Researcher: The target is a thiol-disulfide oxidoreductase from Actinomycetota: MRPLMIFDGDCGFCTASVNVIRRWIRPDCDIEPWQYTDLPQFNLTPEECTQAVQFVDANRRVSSGSRAVMAMLRTAPLPWPVVGAIGDLPGIAWVANRTYKWIALNREKLPGSTPACSVPAA

The starting minibinder is: SPMAEIMRFAFILGQALNALKAAAEAARGSGGEIRERLRERHKRLVREFQEEYVRLWKEMSEEDRETLSRIARMFIREFRELDRQL

Here is the predicted structure of the unmutated complex.
Amino acid sequence: MRPLMIFDGDCGFCTASVNVIRRWIRPDCDIEPWQYTDLPQFNLTPEECTQAVQFVDANRRVSSGSRAVMAMLRTAPLPWPVVGAIGDLPGIAWVANRTYKWIALNREKLPGSTPACSVPAA
Amino acid sequence: SPMAEIMRFAFILGQALNALKAAAEAARGSGGEIRERLRERHKRLVREFQEEYVRLWKEMSEEDRETLSRIARMFIREFRELDRQL
Repeated sequence: MRPLMIFDGDCGFCTASVNVIRRWIRPDCDIEPWQYTDLPQFNLTPEECTQAVQFVDANRRVSSGSRAVMAMLRTAPLPWPVVGAIGDLPGIAWVANRTYKWIALNREKLPGSTPACSVPAA
Repeated sequence: SPMAEIMRFAFILGQALNALKAAAEAARGSGGEIRERLRERHKRLVREFQEEYVRLWKEMSEEDRETLSRIARMFIREFRELDRQL
């Protein structure tokens, strides 16, 4: 199967990030919102996809968060695979994971976030 | 029974989807507020669909999962098409 990156379609920052990725990085993978993806085929839930981006490789193995971003970069044209490979180094992987978690927790403060309608939490 | 749950899932979601499609058609050319309310209903229905789909999948045998998956893909396609309209 083609590699697949799954993101939260209702997240403004996430959608904006995908647009940047499609335009500037151009990875060789499909990119779909979890809302329109057959999640059980990959043993994923909406909650997992809302909390972190997911990447399904050609062997149907799932990576999450910073690891998903690095895996996505490995499918892109040069120089992006180099960035992905560097991200696997132990110290760098730790920093990347911490940075991703900080961004995920603060994504409403980041560029591309829309002022969400004050929709009551479900 | 697992098959009864699948049929109930399909029937309830089908009725909700058809009602939303009818409302979207009736709202063509309507003001943005009405269309935005329909978009919010669509988002809620998609989330409810995905959550119930995952729940049923966990409870189903491999044979029943095949049937459930076929039904789910039909709904995913319909939700995507309706998103384009709204």

Modeller: All structures and binding effects here are predicted by computation, not measured in a laboratory.

Researcher: What happens when the binder's glutamine 50 is changed to asparagine?

Modeller: Predicted affinity is far lower. From the binder's second helix, Gln50 hydrogen-bonds to the backbone of target Trp34, Gln35 and Thr37 and rests against Trp34 and Leu39. The variant has no reliable pose. Asparagine keeps the amide but is one carbon shorter, so it probably cannot reach that loop.

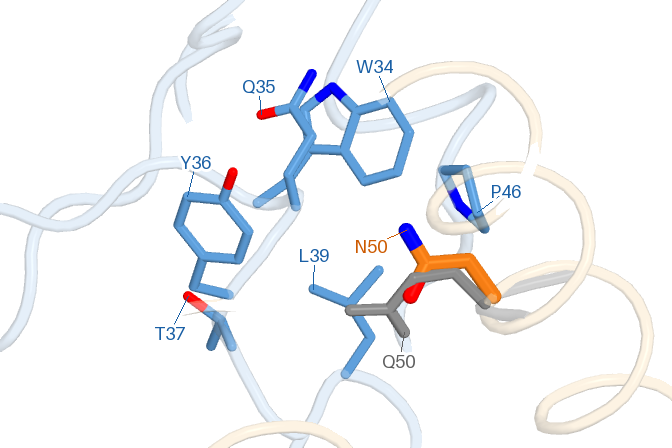
Glutamine 50 to asparagine, overlaid on the earlier pose near target Trp34, Gln35 and Thr37, with the old side chain gray, the new orange and the target blue. Each close-up shows one of several predicted models, with close polar atoms joined by dashes; the text follows the consensus of the predictions, so the two can differ.

Researcher: And lysine 43 to glutamine, glutamine 50 to arginine and tyrosine 53 to arginine together?

Modeller: That ranks far worse, and its placement is uncertain. In the starting design, Lys43 touches target Asp10, while Tyr53 hydrogen-bonds to target Asp38 and lies against Pro40. Losing Gln50 may suffice, but the mutations cannot be separated.

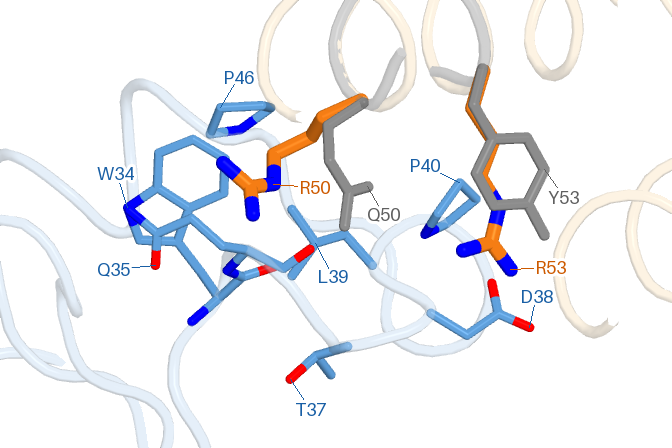
Glutamine 50 and tyrosine 53 to arginine, overlaid on the earlier pose near target Trp34, Asp38 and Pro40.

Researcher: What about glutamine 50 to threonine?

Modeller: Predicted affinity drops steeply, and no dependable pose emerges. Threonine is polar but short and branched, which again suggests that polarity without reach is insufficient.

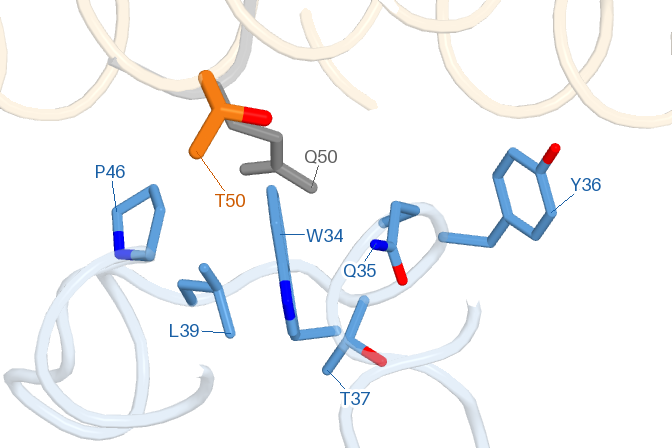
Glutamine 50 to threonine, overlaid on the earlier pose near target Trp34, Gln35 and Thr37.

Researcher: How does arginine 80 to lysine fare?

Modeller: It ranks better and becomes the current lead. On the third helix, Arg80 contacts target Tyr36 and hydrogen-bonds to its backbone. Lys80 keeps the packing without the bond, so that bond appears dispensable, though the contacts leave the gain unexplained.

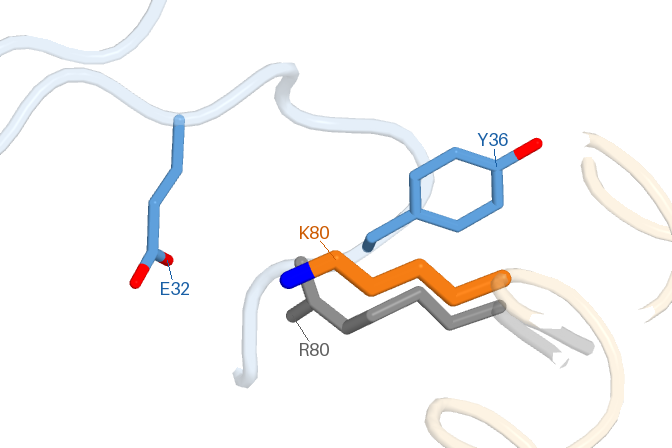
Arginine 80 to lysine, with target Glu32 and Tyr36.

Researcher: What does tryptophan 57 to leucine do?

Modeller: The design ranks much worse and lacks a trustworthy pose. Trp57, on the second helix, covers target Pro40 and Gln41. Aromatic faces stack well on proline, and leucine probably offers too little flat surface.

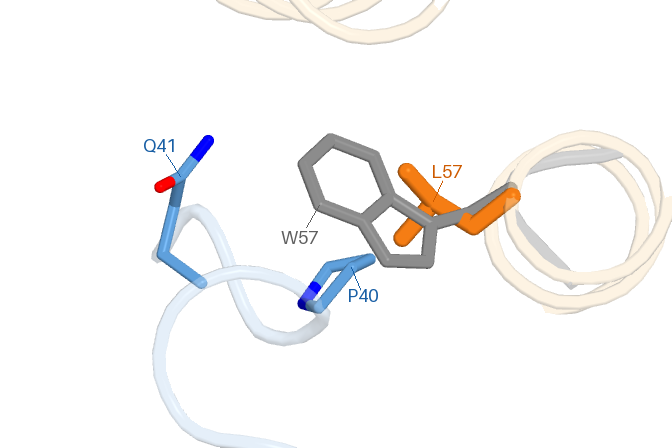
Tryptophan 57 to leucine, overlaid on the earlier pose near target Pro40 and Gln41.

Researcher: And lysine 43 to phenylalanine?

Modeller: Predicted affinity is higher, so this mutation joins Lys80 in the current lead. Lysine touches only target Asp10, whereas the ring spans Gly9, Asp10 and Gln35. Broad coverage seems to matter more here than a positive charge beside aspartate.

Nearby, the binder's His42 trades packing on target Tyr36 for a hydrogen bond, and Val46 loses touch with that tyrosine. Binder Arg47 gains a hydrogen bond to target Thr50.

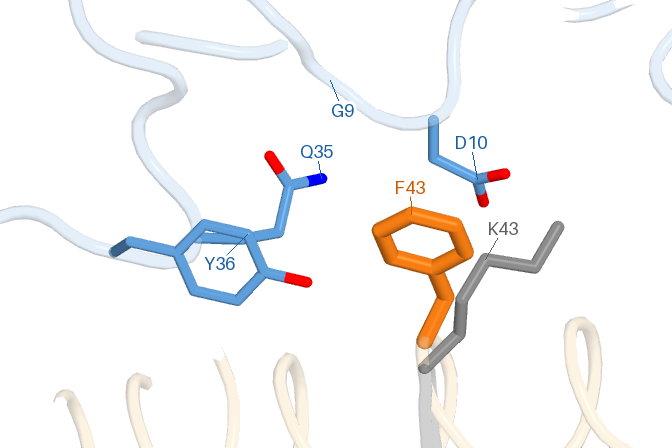
Lysine 43 to phenylalanine, with target Gly9, Asp10 and Gln35.

Researcher: Suppose we combine arginine 39 to glutamine, tyrosine 53 to methionine and tryptophan 57 to glutamate?

Modeller: The combination ranks far worse, with no clear binding position. Arg39 only grazes target Gly9 and Asp10. Likelier causes are the loss of both rings on target Pro40 and of the Tyr53 hydroxyl that bonds to Asp38, though no mutation is isolated.

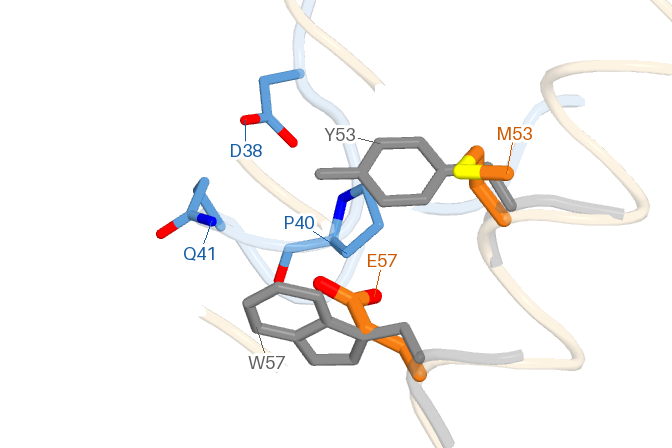
Tyrosine 53 to methionine and tryptophan 57 to glutamate, overlaid on the earlier pose near target Asp38, Pro40 and Gln41.

Researcher: What about glutamine 85 to glutamate?

Modeller: The ranking is about the same, and the current lead stands. Neither side chain, at the end of the third helix, makes lasting contact with the target.

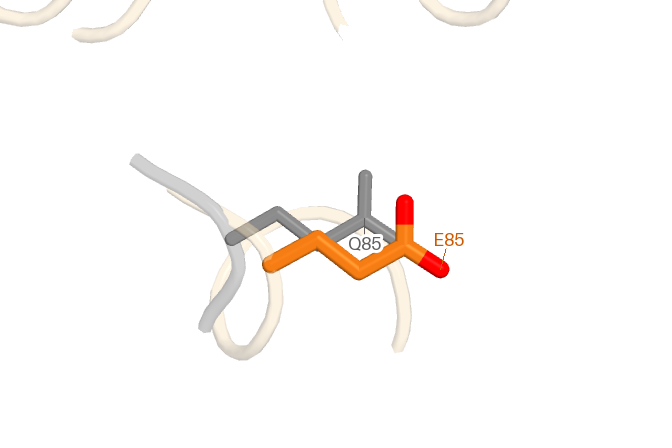
Glutamine 85 to glutamate, with no target residue close enough to draw.

Researcher: And glutamate 5 to glutamine?

Modeller: Predicted affinity is essentially unchanged, so Glu5 stays. This first-helix position is off the interface either way, which probably explains why its charge matters little.

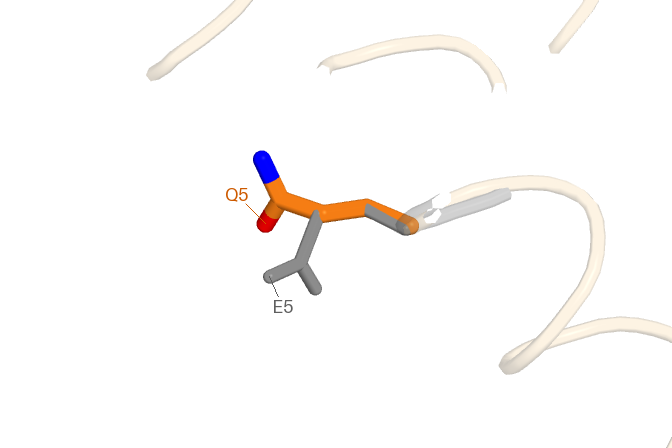
Glutamate 5 to glutamine, with no target residue near enough to show.

Researcher: How does phenylalanine 43 to asparagine compare?

Modeller: It ranks far worse, and its pose is unresolved. A short polar side chain presumably cannot cover target Gly9, Asp10 and Gln35 as the ring does. Even the original lysine offers a longer hydrocarbon stretch.

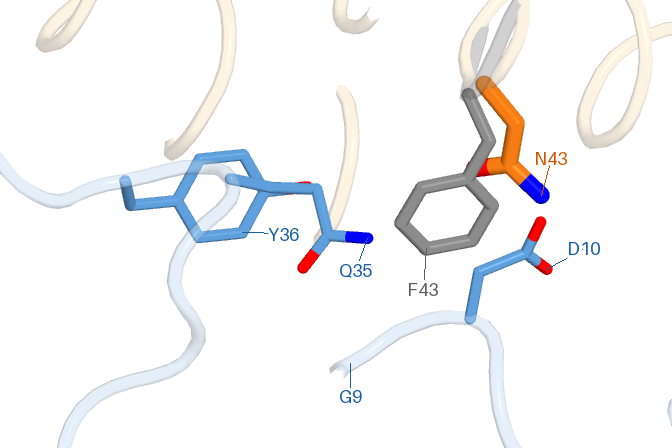
Phenylalanine 43 to asparagine, overlaid on the earlier pose near target Gly9, Asp10 and Gln35.

Researcher: What comes of arginine 47 to tyrosine?

Modeller: Predicted affinity holds about level, and the current lead keeps arginine. Both residues lean on target Trp34 from the second helix. Tyrosine gives up the hydrogen bond to target Thr50 but reaches Pro46, perhaps an even trade.

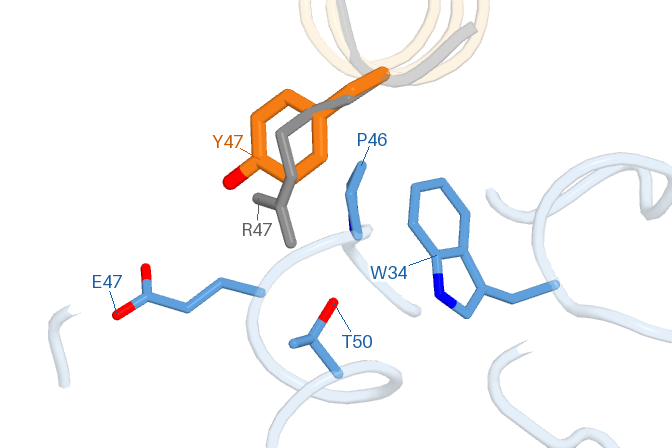
Arginine 47 to tyrosine, with target Trp34, Pro46 and Thr50.

Researcher: This step has arginine 37 to glutamate, alanine 72 to serine and aspartate 83 to methionine. How does it rank?

Modeller: Better, and all three enter the current lead. Binder positions 37 and 72 make no sustained target contact before or after. Asp83 touches and hydrogen-bonds to target Tyr36, while Met83 only packs there, and binder Ser69 regains a hydrogen bond to target Asp38. Flexible, nonpolar methionine may suit the tyrosine ring, but no single mutation can be credited.

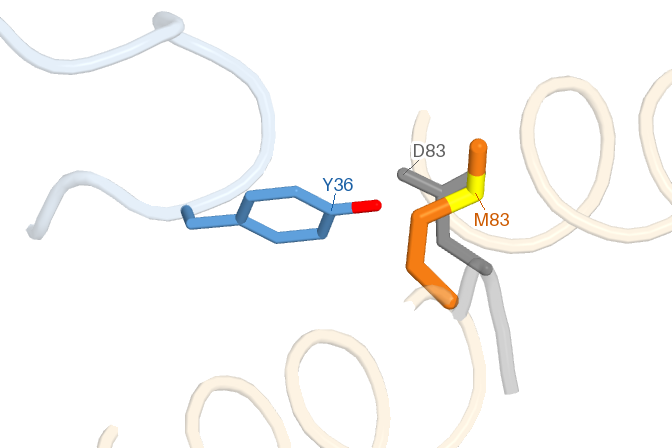
Aspartate 83 to methionine, with target Tyr36.

Researcher: And phenylalanine 43 to tyrosine, tyrosine 53 to tryptophan and valine 54 to isoleucine?

Modeller: Predicted affinity is much lower. Tyr43 keeps its packing and adds a hydrogen bond to the backbone of target Gly9, and Ile54 extends from target Pro40 to Thr45 and Pro46. However, Trp53 packs without hydrogen-bonding to target Asp38, and binder Ser69 loses its bond there too. Depriving that carboxylate of partners may outweigh the additions, although the cause is not isolated.

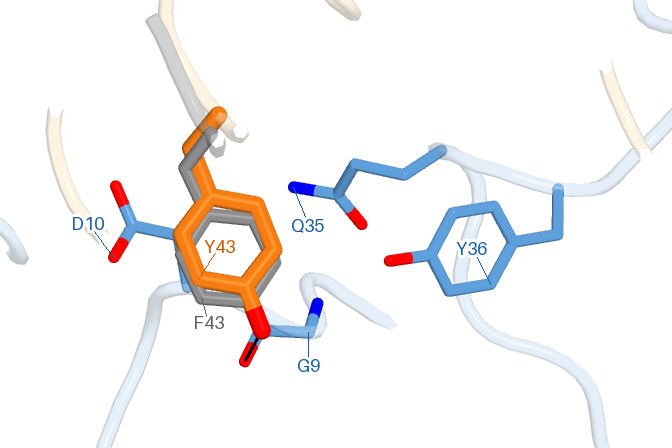
Phenylalanine 43 to tyrosine, with target Gly9, Asp10 and Gln35.

Researcher: What does glutamine 50 to tyrosine give?

Modeller: A far worse ranking. Tyr50 still hydrogen-bonds to the backbone of target Gln35 and Thr37 and packs more widely, but the bond to Trp34 disappears. Binder Glu51 and Val54 lose target Pro46 and Pro40 respectively, while Ser69 gains a bond to target Gln41 and Ile76 touches Asp38. The bulky ring may shift the binder, and a hydroxyl cannot fully replace an amide.

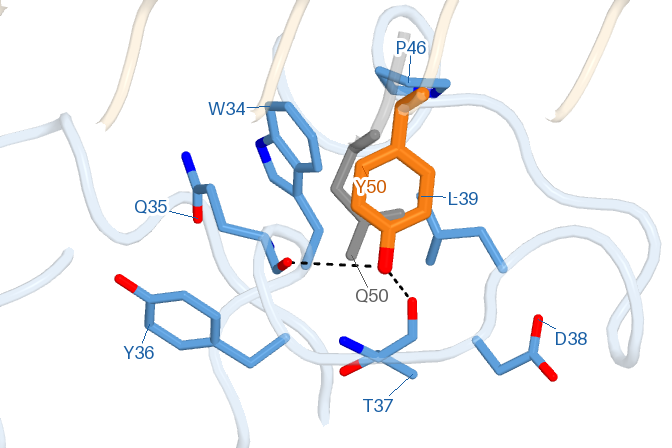
Glutamine 50 to tyrosine, with target Trp34, Gln35, Thr37 and Pro46.

Researcher: How about arginine 47 to histidine, valine 54 to proline and isoleucine 76 to glutamate?

Modeller: That ranks much worse, without a credible pose. The original residues pack against target Trp34, Pro40 and Tyr36 respectively. Proline may disrupt the second helix, and Glu76 would put negative charge near target Asp38; either could contribute.

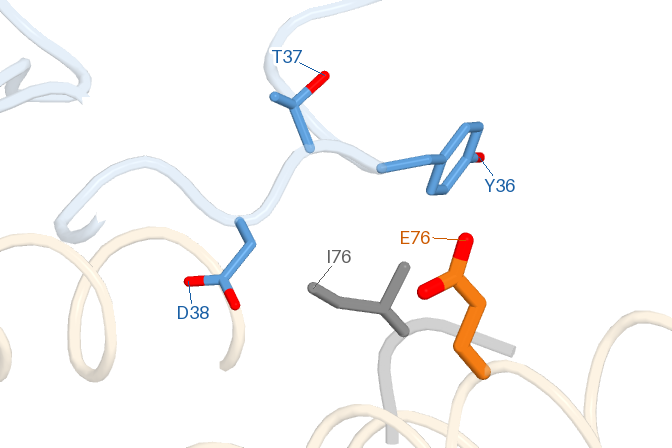
Isoleucine 76 to glutamate, overlaid on the earlier pose near target Tyr36 and Asp38.

Researcher: And arginine 73 to histidine?

Modeller: Predicted affinity hardly moves, and Arg73 is retained. Its salt bridge from the third helix to target Asp38 gives way to a hydrogen bond and packing, while binder Ser69 loses its bond to Asp38. A neutral donor may therefore serve here.

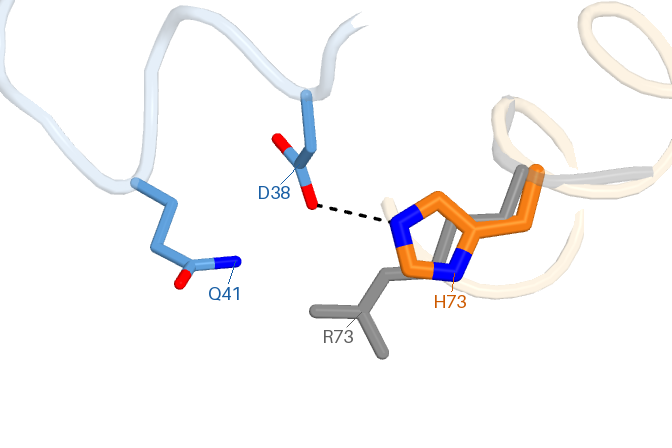
Arginine 73 to histidine, with target Asp38 and Gln41.

Researcher: What happens with glutamine 50 to valine, arginine 73 to alanine and lysine 80 to valine?

Modeller: The design ranks far worse and cannot be placed reliably. These small nonpolar side chains can reproduce neither the bonds to the target's backbone nor the salt bridge to its Asp38, and Val80 may fall short of its Tyr36. Their separate costs are unknown.

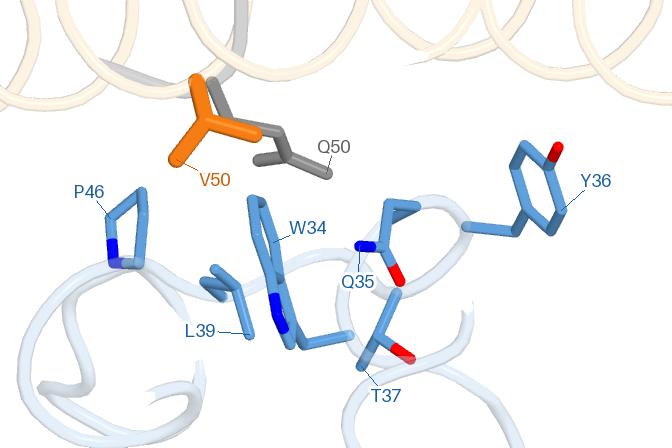
Glutamine 50 to valine, overlaid on the earlier pose near target Trp34, Gln35 and Thr37.

Researcher: And glutamate 40 to tyrosine, phenylalanine 43 to methionine and tyrosine 53 to proline?

Modeller: Predicted affinity falls sharply, and the pose is uncertain. Glu40 has no persistent target contact, but the rings lost at 43 and 53 cover target Gly9, Asp10, Gln35, Asp38 and Pro40. Proline may also kink the helix, so methionine cannot be judged alone.

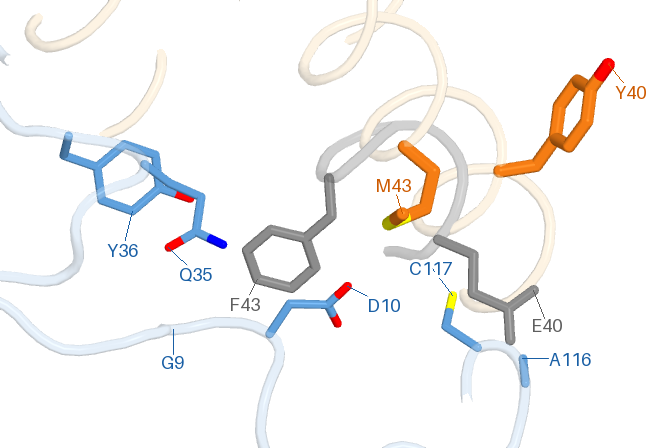
Phenylalanine 43 to methionine and glutamate 40 to tyrosine, overlaid on the earlier pose near target Gly9, Asp10 and Cys117.

Researcher: What about glutamine 50 to arginine, serine 69 to valine and arginine 73 to alanine?

Modeller: It ranks far worse, with no convincing pose. Valine and alanine cannot bond to target Asp38 as Ser69 and Arg73 do, and arginine may fit poorly against the loop that Gln50 holds. Any of these losses could matter.

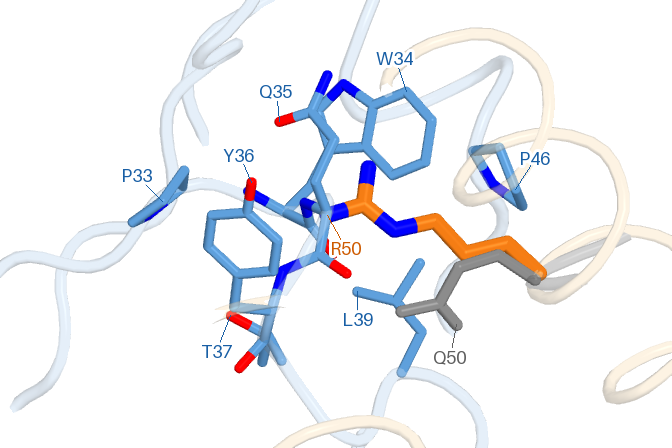
Glutamine 50 to arginine, overlaid on the earlier pose near target Trp34, Gln35 and Thr37.

Researcher: Which design is best overall?

Modeller: The one carrying Glu37, Phe43, Ser72, Lys80 and Met83. It ranks far better than the start, and its interface is predicted with confidence: SPMAEIMRFAFILGQALNALKAAAEAARGSGGEIREELRERHFRLVREFQEEYVRLWKEMSEEDRETLSRISRMFIREFKELMRQL

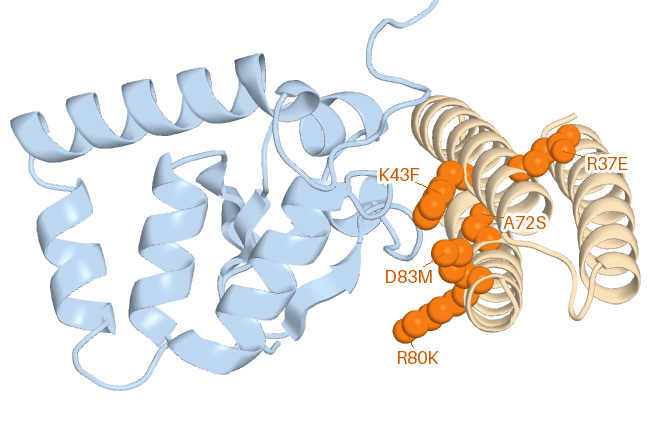
The final complex, with the target pale blue, the binder pale orange and side chains that differ from the start as orange spheres.

Researcher: What does this target want from a binder?

Modeller: The predictions favor glutamine at binder position 50, with the length and amide to bond to the backbone of target Trp34, Gln35 and Thr37. They favor broad rings on either side: Phe43 over target Gly9, Asp10 and Gln35, and Tyr53 and Trp57 on target Pro40.

Target Asp38 appears to want hydrogen-bond donors, supplied by Tyr53, Ser69 and either arginine or histidine at 73. Target Tyr36 takes a hydrogen bond from His42 and packing from Ile76, Phe79, Lys80 and Met83. Arginine and tyrosine serve about equally at 47, against target Trp34.

The predictions argue against replacing Gln50 or putting asparagine at 43 or leucine at 57. Less directly, since these changes come in combinations, they discourage prolines within the second helix and stripping target Asp38 of its partners.